# Fitting a minibinder to an anti-sigma factor antagonist

A lone arginine stands at one edge of this binding site, beside a patch of methionine, leucine, isoleucine and phenylalanine, with glutamate on the rim. The target is an anti-sigma factor antagonist from the Bacteroidota/Chlorobiota group, possibly a single domain of it. Every structure and binding outcome here comes from computation, not from measurement.

Target sequence: MNEKLQILKERTEDVEIIFVGGILDAHTAPILENSIKETIENGIVRIIFNLKDLEYISSAGLGVFMAFIEEIRNKNGDFKFAEMKEKIYSIFELLGFHLIFDILKSNDEAINYFKNNYLKKNEW

Starting binder, 69 residues: MFPDFKGLTEEEMEKLIEHLRERLRILAELEQSDNPDPRFLRDAEIVKAALKRFVEDLEAELEARRRSR

Predicted starting complex, target first:
């Protein structure tokens, strides 16, 4: 276990919240990769990454999210971000990732985004 | 490891390209201001190189998809 990166998971309905804290770089990226793989193996494809405690992210760390988006979307899922610090958001904004991912203020808001998409499919 | 764009739609890639080009335009305008900070000029060159590389990679992927249609 690498103490530089902390991973905690919470399950609510068909959504898993993965709390990512500390430093996400090339050295710690495999820890997050394995955590995402485990969630997918358990049949969960709606993932919220809570980045409240994330202190640093490198290009390799950003690549983890990009590496899994195809698989998740192929399984009719998605992932969203919640509670990231201003400095982390600035990196996402610089690269334009705020235009392709939902970045939200709370886990509850992200859960609502998943629910709203589901409700729209069921309303004819 | 560099980002993999396979999971993005063409529309998403076009949005990213447009956004990155706007960022490059803004940086160019700031570099031509009356009194730019020399540290800003050095940092701006590093940022511009990264953004240009990202645009090039996105355009290559988008072009490759359009040719395979």
């Amino acid at each position: 276990m690498n103490e530089k990166l902390q991973i905690l998971k919470e399950r609510t309905e068909d959504v898993e919240i993965i709390f990512v804290g500390g430093i996400l770089d090339a050295h710690t990226a495999p820890i997050l990769e394995n955590s995402i793989k485990e969630t997918i193996e358990n049949g969960i494809v709606r993932i919220i990454f809570n980045l409240k405690d994330l202190e640093y992210i490198s290009s390799a760390g950003l690549g983890v999210f990009m590496a899994f988006i195809e698989e998740i979307r192929n399984k009719n899922g998605d992932f969203k971000f919640a509670e990231m610090k201003e400095k982390i958001y600035s990196i996402f904004e610089l690269l334009g990732f705020h235009l392709i991912f939902d970045i939200l203020k709370s886990n509850d808001e992200a859960i609502n985004y998943f629910k709203n998409n589901y409700l729209k499919k069921n309303e004819w | 490891m560099f980002p993999d764009f396979k999971g993005l739609t063409e529309e998403e890639m076009e949005k990213l390209i447009e956004h990155l080009r706007e960022r490059l335009r803004i940086l160019a305008e700031l570099e031509q201001s009356d009194n730019p900070d020399p540290r800003f000029l050095r940092d701006a060159e590093i940022v511009k190189a990264a953004l240009k590389r990202f645009v090039e990679d996105l355009e290559a992927e988008l072009e490759a998809r359009r040719r395979s249609r």

The binder meets the site with an N-terminal loop and two helices. The loop lies near target Met66 and Arg73, the first helix runs along the stretch from target Glu93 to Ile100, and the second covers target Leu94, Leu95 and Phe97. All mutations are in the binder. Each design is built from and compared with the template, meaning the best design so far.

## Design 1: p.Phe5Tyr and p.Phe54His

Q: Binder Phe5 has no steady contact, while Phe54, in the second helix, packs against target Leu95 and Phe97. What do these mutations do to predicted binding?

A: It becomes far weaker, and no reliable pose emerges. Histidine is smaller and more polar than phenylalanine and may suit this greasy patch poorly, though Tyr5 could share the blame.

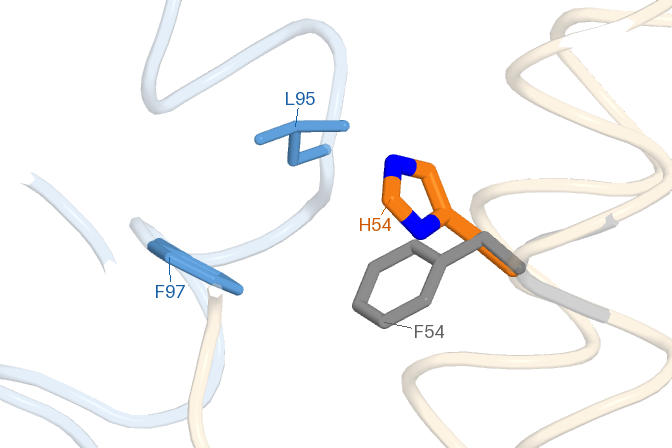
The p.Phe54His mutation, overlaid on the template's pose near target Leu95 and Phe97, with the old side chain gray, the new one orange and target residues blue. Only one of the repeated predictions is pictured each time, with dashes for its possible hydrogen bonds; a bond that most other predictions lack is treated as absent in the text.

## Design 2: p.Glu12Asp and p.Arg23Trp

Q: In the binder's first helix, Glu12 forms a salt bridge with target Arg73 and rests on Ile100, while Arg23 pairs with target Glu93. What happens to modelled affinity when both change?

A: It falls steeply, leaving the binder without a dependable placement. Aspartate keeps its charge, whereas tryptophan replaces a flexible cation with a bulky neutral ring. That makes Trp23 the likelier culprit, though neither is isolated.

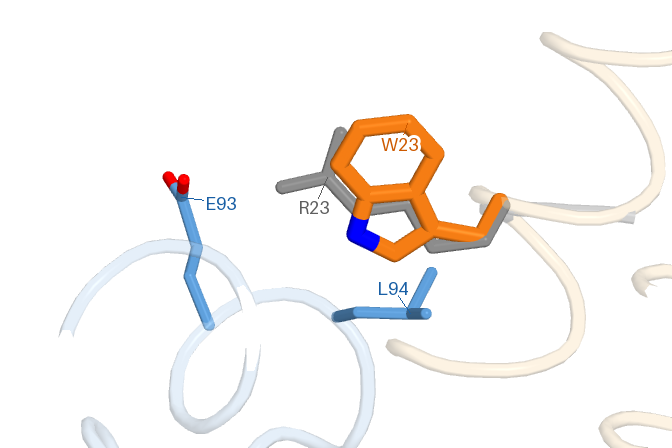
The p.Arg23Trp mutation, overlaid on the template's pose beside target Glu93 and Leu94.

## Design 3: p.Glu12Lys, p.Val47Ile and p.Leu51Ser

Q: Binder Glu12 pairs with target Arg73. In the second helix, Val47 grazes target Leu94 and Leu51 packs against it. Would these mutations compromise the hold?

A: Yes, the predicted hold is much weaker, and the complex cannot be modelled with confidence. Lys12 would face a like charge, and Ser51 offers little hydrophobic surface. Either could hurt.

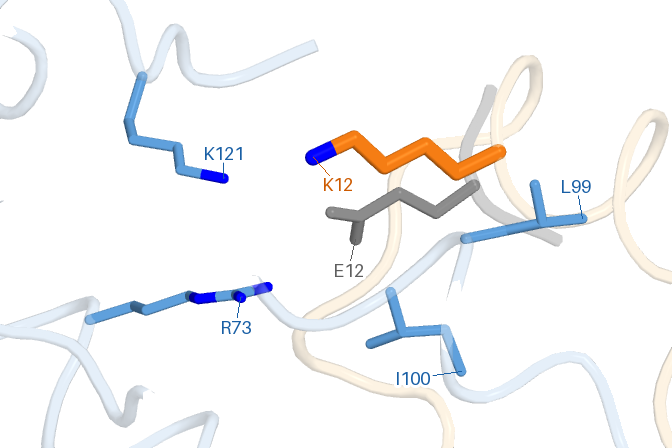
The p.Glu12Lys mutation with target Arg73, Leu99 and Ile100.

## Design 4: p.Pro3Ile

Q: Pro3, in the binder's loop, rests on target Met66. If I am deciding what to order, is the isoleucine variant better or worse than the template?

A: Better: predicted binding improves, and this becomes the template. Ile3 still rests on Met66. Binder Leu16 gains contact with target Phe97 while Phe54 loses it, and binder His19 adds a hydrogen bond to the backbone of target Gly96. A branched hydrophobic side chain on a freer backbone may help the loop settle.

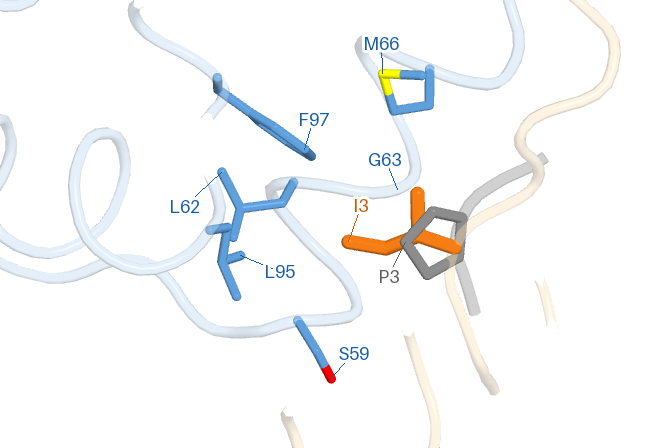
The p.Pro3Ile mutation among target Leu62, Met66 and Phe97.

## Design 5: p.Leu8Val and p.His19Asn

Q: Binder Leu8 sits on target Met66 and Ile100. His19 hydrogen-bonds to the backbone of target Glu93, Leu94 and Gly96, and packs against Gly96 and Leu99. What consequence do these mutations have?

A: Computed binding becomes far weaker, with no trustworthy pose. Both replacements are smaller, so they may fall short of the surfaces and backbone groups that the originals reach.

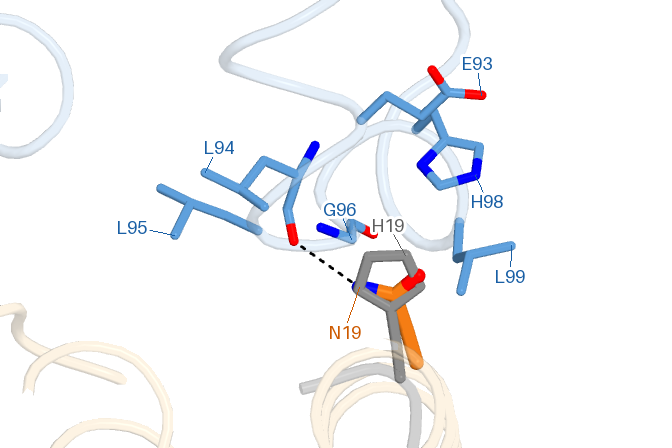
The p.His19Asn mutation beside the target stretch from Glu93 to Gly96, with His98 and Leu99.

## Design 6: p.Val47Asp

Q: Binder Val47 now packs against target Leu94. What happens to affinity when it becomes a charged aspartate?

A: Predicted affinity holds about steady, and the template stays. Asp47 only brushes Leu94, and binder Leu16 loses contact with target Phe97. Position 47 probably lies at the margin, where a charge can face water.

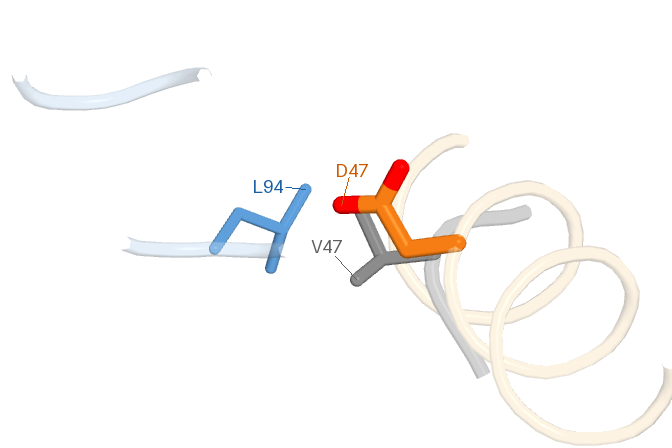
The p.Val47Asp mutation next to target Leu94.

## Design 7: p.Asp4Glu, p.Phe5Ile and p.Glu12Asp

Q: Binder Asp4 and Phe5 skim target Met66, while Glu12 engages target Arg73 and Ile100. Are these mutations likely to loosen the hold?

A: Yes, the modelled hold weakens. Asp12 keeps both partners, Glu4 packs on target Met66 and Ala67, and Ile5 has no steady contact. Binder Phe54 regains target Phe97, but Gly7 loses its backbone hydrogen bond to Arg73, Leu8 leaves Ile100, and His19 loses its bond to Gly96. A shifted loop may cost more than the new packing repays.

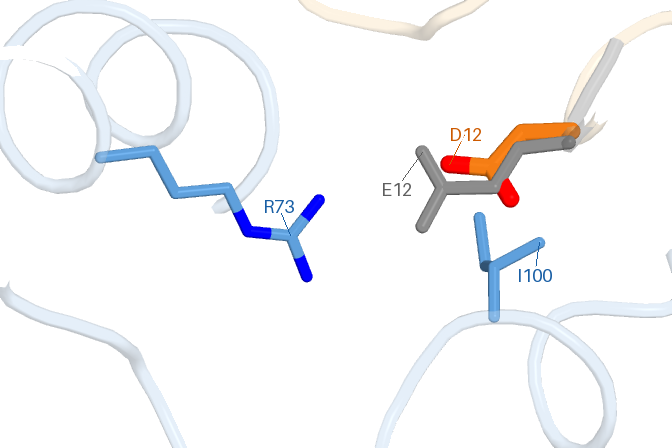
The p.Glu12Asp mutation with target Arg73 and Ile100.

## Design 8: p.Val47Met and p.Leu51Ile

Q: Binder Val47 and Leu51 both lean on target Leu94. Is this variant a better or worse one to order?

A: Worse: predicted binding drops. Met47 still touches Leu94, but Ile51 makes no steady contact. Isoleucine branches closer to the backbone than leucine and may not reach as well, suggesting that shape matters along with hydrophobicity.

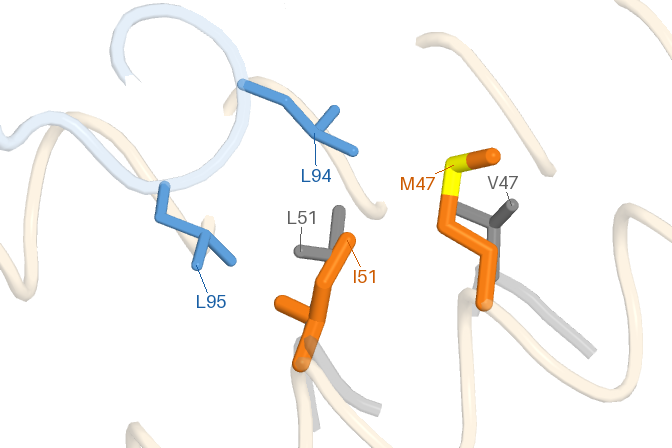
The p.Val47Met and p.Leu51Ile mutations near target Leu94 and Leu95.

## Design 9: p.Arg23Lys and p.Phe54Gln

Q: In this template, binder Arg23 just grazes target Leu94, and Phe54 packs against target Leu95. How do these mutations affect binding?

A: It is predicted to be far weaker, and no convincing pose remains. Lysine preserves the charge, so suspicion falls on Gln54. As in design 1, a polar residue replaces the ring covering Leu95, though again not on its own.

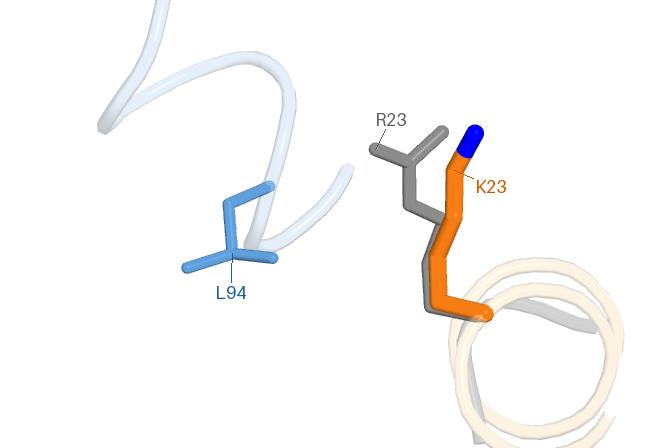
The p.Arg23Lys mutation, overlaid on the template's pose near target Leu94.

## Design 10: p.Gly7Gln and p.Arg23Phe

Q: The backbone of binder Gly7 hydrogen-bonds to target Arg73, and Arg23 brushes target Leu94. Where does affinity go with these mutations?

A: Computed affinity falls sharply, and the binder's placement becomes uncertain. Glycine allows backbone turns that glutamine resists, and Phe23 brings a neutral ring close to the acidic rim. Both are plausible causes.

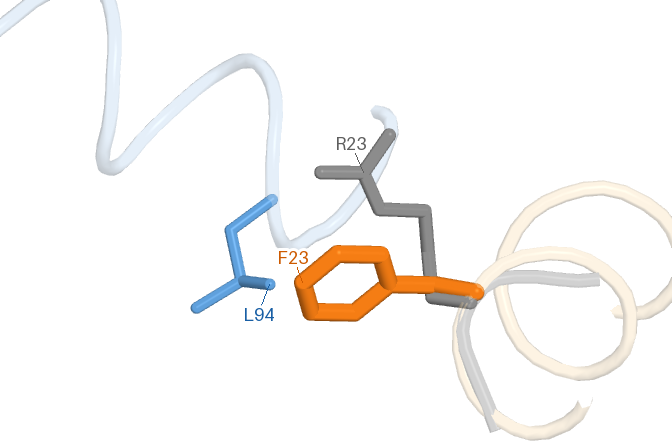
The p.Arg23Phe mutation, overlaid on the template's pose beside target Leu94.

## Design 11: p.Phe2Asp, p.Leu20Met and p.Arg65Lys

Q: Binder Leu20, in the first helix, packs against target Leu95, while Phe2 and Arg65 have no steady contacts. Would these mutations compromise the hold?

A: Unlikely; the predicted hold tightens, and all three enter the template. Met20 stays on Leu95, Asp2 and Lys65 make no steady contact, and binder His19 loses its bond to target Gly96. Flexible methionine may fit Leu95 more comfortably, but the contacts do not explain the gain.

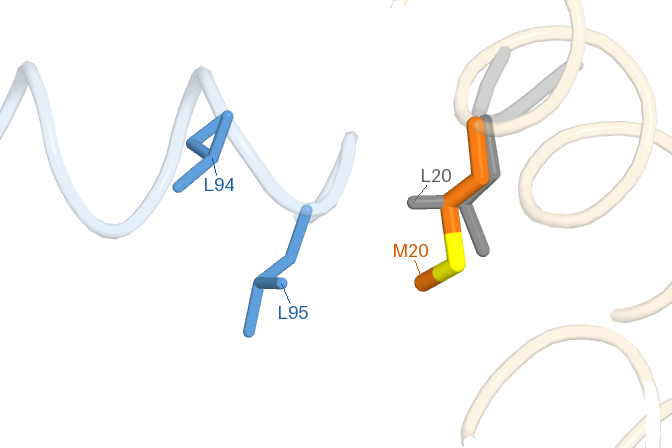
The p.Leu20Met mutation with target Leu94 and Leu95.

## Design 12: p.Arg23Phe

Q: Binder Arg23 now packs against target Leu94. Does phenylalanine here, with nothing else changed, make a better or worse candidate to order?

A: Far worse, by prediction. The binder adopts a different pose, with Phe23 against target Ser59, Leu62, Met66, Leu95 and Phe97. The ring seems to favor the hydrophobic patch over the rim, at the expense of the original arrangement. This mutation alone could account for design 10.

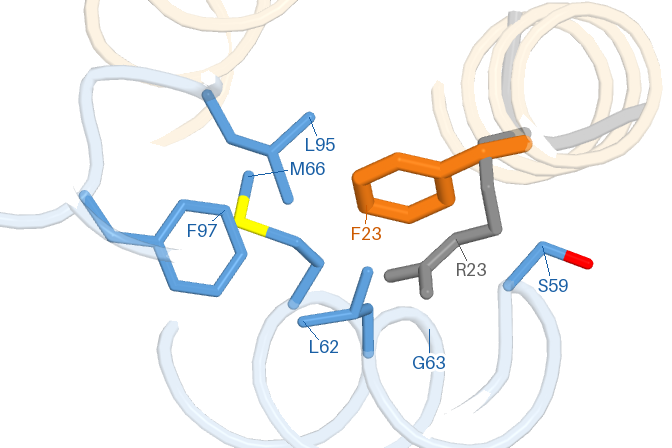
The p.Arg23Phe mutation, with the old binder overlaid on the new pose, near target Leu62, Met66, Leu95 and Phe97.

## Design 13: p.Val47Asp

Q: Binder Val47 still rests on target Leu94. What consequence does aspartate have in the updated template?

A: Essentially none; modelled binding is unchanged and the template stays. Asp47 has no steady contact, binder His19 regains its bond to target Gly96, and Ile3 loses a contact with target Leu62. The valine's packing again looks dispensable.

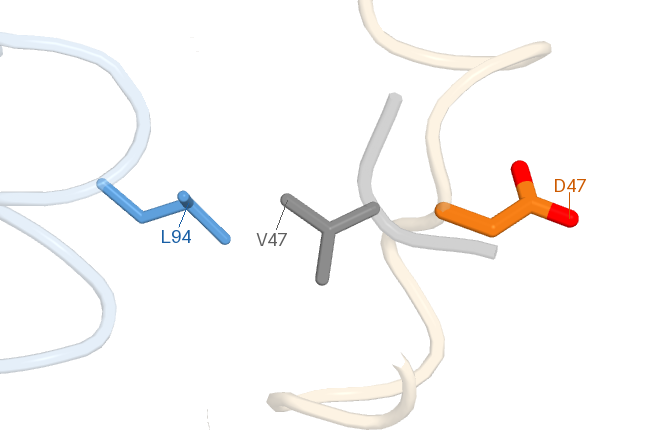
The p.Val47Asp mutation beside target Leu94.

## Design 14: p.Phe5Gly, p.Leu8Trp and p.Arg23Gln

Q: Binder Phe5 skims target Met66 and Phe97, Leu8 sits on Met66 and Ile100, and Arg23 lies against Leu94. What happens to affinity when all three change?

A: Predicted affinity falls a long way. Trp8 keeps the leucine's partners and adds target Ile69 and Phe101, Gln23 stays on Leu94, and Gly5 has no steady contact. Binder Met1 moves onto target Ser59, Leu62 and Gly63, but Ile3 leaves Leu62 and Met66, and Leu51 leaves Leu94. The loop appears to rearrange, perhaps around the larger ring, and the lost charge at position 23 may also count.

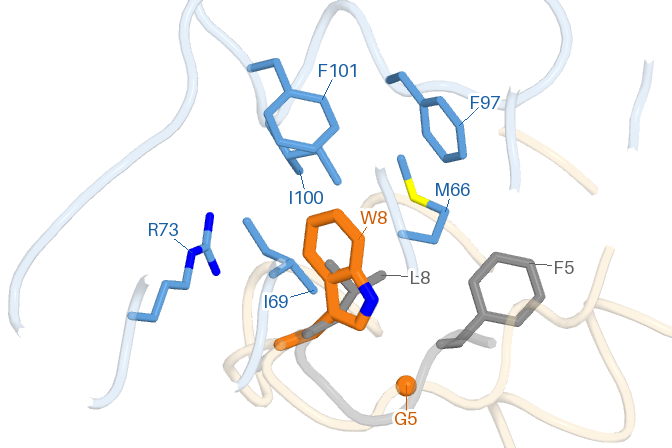
The p.Leu8Trp and p.Phe5Gly mutations near target Met66, Ile69, Phe97, Ile100 and Phe101.

## Design 15: p.Ile46Ala

Q: Ile46, in the binder's second helix, has no steady contact with the target. Would trimming it to alanine weaken the hold?

A: Unlikely; the computed hold stays about the same, and the template is kept. Ala46 makes no steady contact either, so there is probably little to lose.

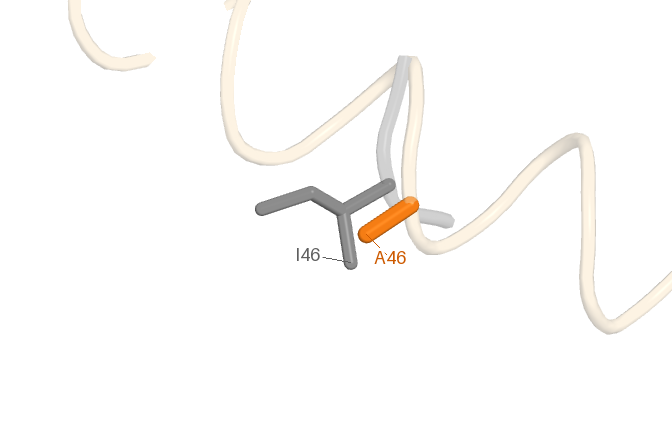
The p.Ile46Ala mutation, with no target residue close enough to draw.

## Design 16: p.Met1Ser and p.Arg23Lys

Q: Binder Met1 has no steady partner, and Arg23 packs against target Leu94. Should I expect better or worse binding if I order this variant?

A: Better: modelled binding improves, and this becomes the template. Lys23 keeps the Leu94 packing and forms a salt bridge with target Glu93, while binder His19 loses its bond to the Leu94 backbone. Ser1 has no steady contact. Lysine's hydrocarbon stem and charged tip plausibly suit these neighbors, though Ser1 may contribute. The result also points further toward Gln54 in design 9.

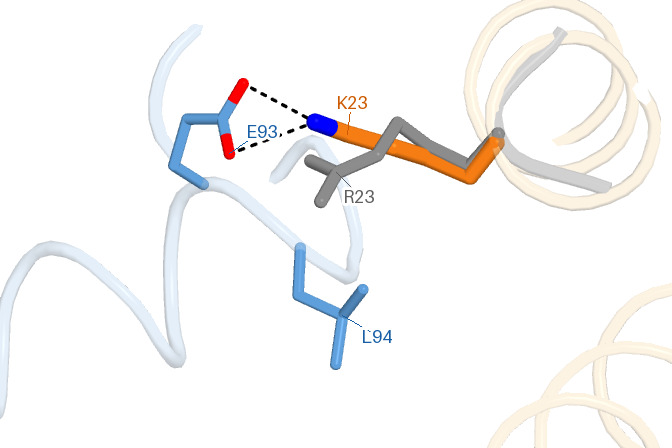
The p.Arg23Lys mutation with target Glu93 and Leu94.

## Design 17: p.Phe5Met and p.Glu12Phe

Q: Binder Phe5 now packs against target Phe97, and Glu12 still engages target Arg73 and Ile100. What do these mutations mean for binding?

A: Predicted binding becomes far weaker, with no credible pose. Phe12 cannot form the salt bridge, and Met5 gives up an aromatic pairing. The missing acid echoes design 3, but the two effects cannot be separated.

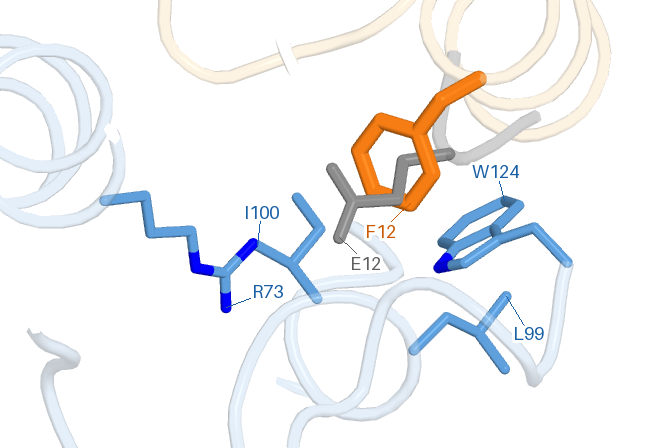
The p.Glu12Phe mutation near target Arg73, Leu99 and Ile100.

## Design 18: p.Met13Ile, p.Lys23Thr and p.Ala50Phe

Q: Binder Lys23 engages target Glu93 and Leu94, while Met13 and Ala50 have no steady contacts. How does affinity respond to these mutations?

A: It falls in the model. Thr23 loses the salt bridge and scarcely reaches Leu94, and binder Leu51 also leaves Leu94. Ile13 and Phe50 gain no steady contact. Threonine is probably too short and lacks the charge, though Phe50 might also disturb its neighbor.

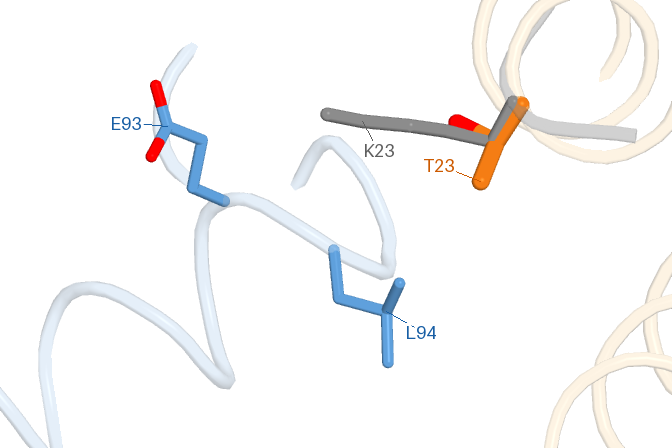
The p.Lys23Thr mutation beside target Glu93 and Leu94.

## Design 19: p.Ile26Lys, p.Val47Asp and p.Ser68Ala

Q: Binder Val47 rests on target Leu94, while Ile26 and Ser68 have no steady contacts. Would these mutations compromise the hold?

A: Unlikely; the predicted hold is about the same, and the template stays. None of the new side chains makes steady contact. Binder Glu45 picks up target Tyr56 and Ile46 picks up Leu95, with no evident net benefit.

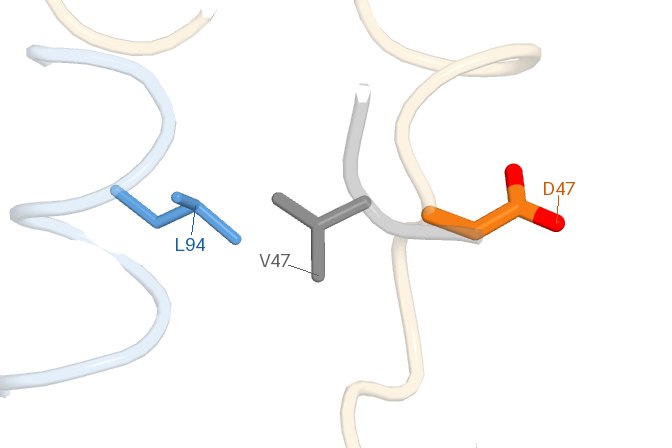
The p.Val47Asp mutation near target Leu94.

## What this target wants

The best binder is design 16, which carries p.Met1Ser, p.Phe2Asp, p.Pro3Ile, p.Leu20Met, p.Arg23Lys and p.Arg65Lys. It is predicted to bind far better than the starting design, with a confidently modelled interface.

Final sequence: SDIDFKGLTEEEMEKLIEHMREKLRILAELEQSDNPDPRFLRDAEIVKAALKRFVEDLEAELEAKRRSR

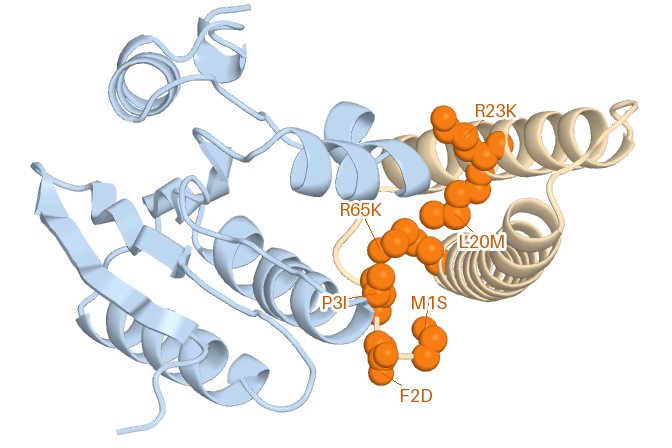
The final complex, with the target pale blue, the binder pale orange and side chains that differ from the start as orange spheres.

The predictions favor hydrophobic side chains across the middle of the site. Binder Ile3, the only improvement isolated as a single mutation, covers target Leu62 and Met66. Phe5 meets target Phe97, Leu8 spans Met66 and Ile100, and Leu16 lies over Gly96, Phe97 and Ile100. Binder Met20 and Phe54 share target Leu95, and Leu51 rests on Leu94.

Around that core, the models favor matched polar groups: binder Glu12 and the Gly7 backbone facing target Arg73, His19 bonding to the Glu93 backbone, and a long, positively charged Lys23 reaching Glu93 across Leu94. In the final model, binder Asp2 also hydrogen-bonds to target Ser59. Binder positions 46 and 47 appear tolerant, accepting alanine and aspartate respectively.

The clearest thing to avoid is an aromatic ring at binder position 23. On evidence from combined mutations, the predictions also disfavor losing the acid at 12, putting a polar residue at 54, resizing Leu8, or replacing Gly7, His19 or Leu51.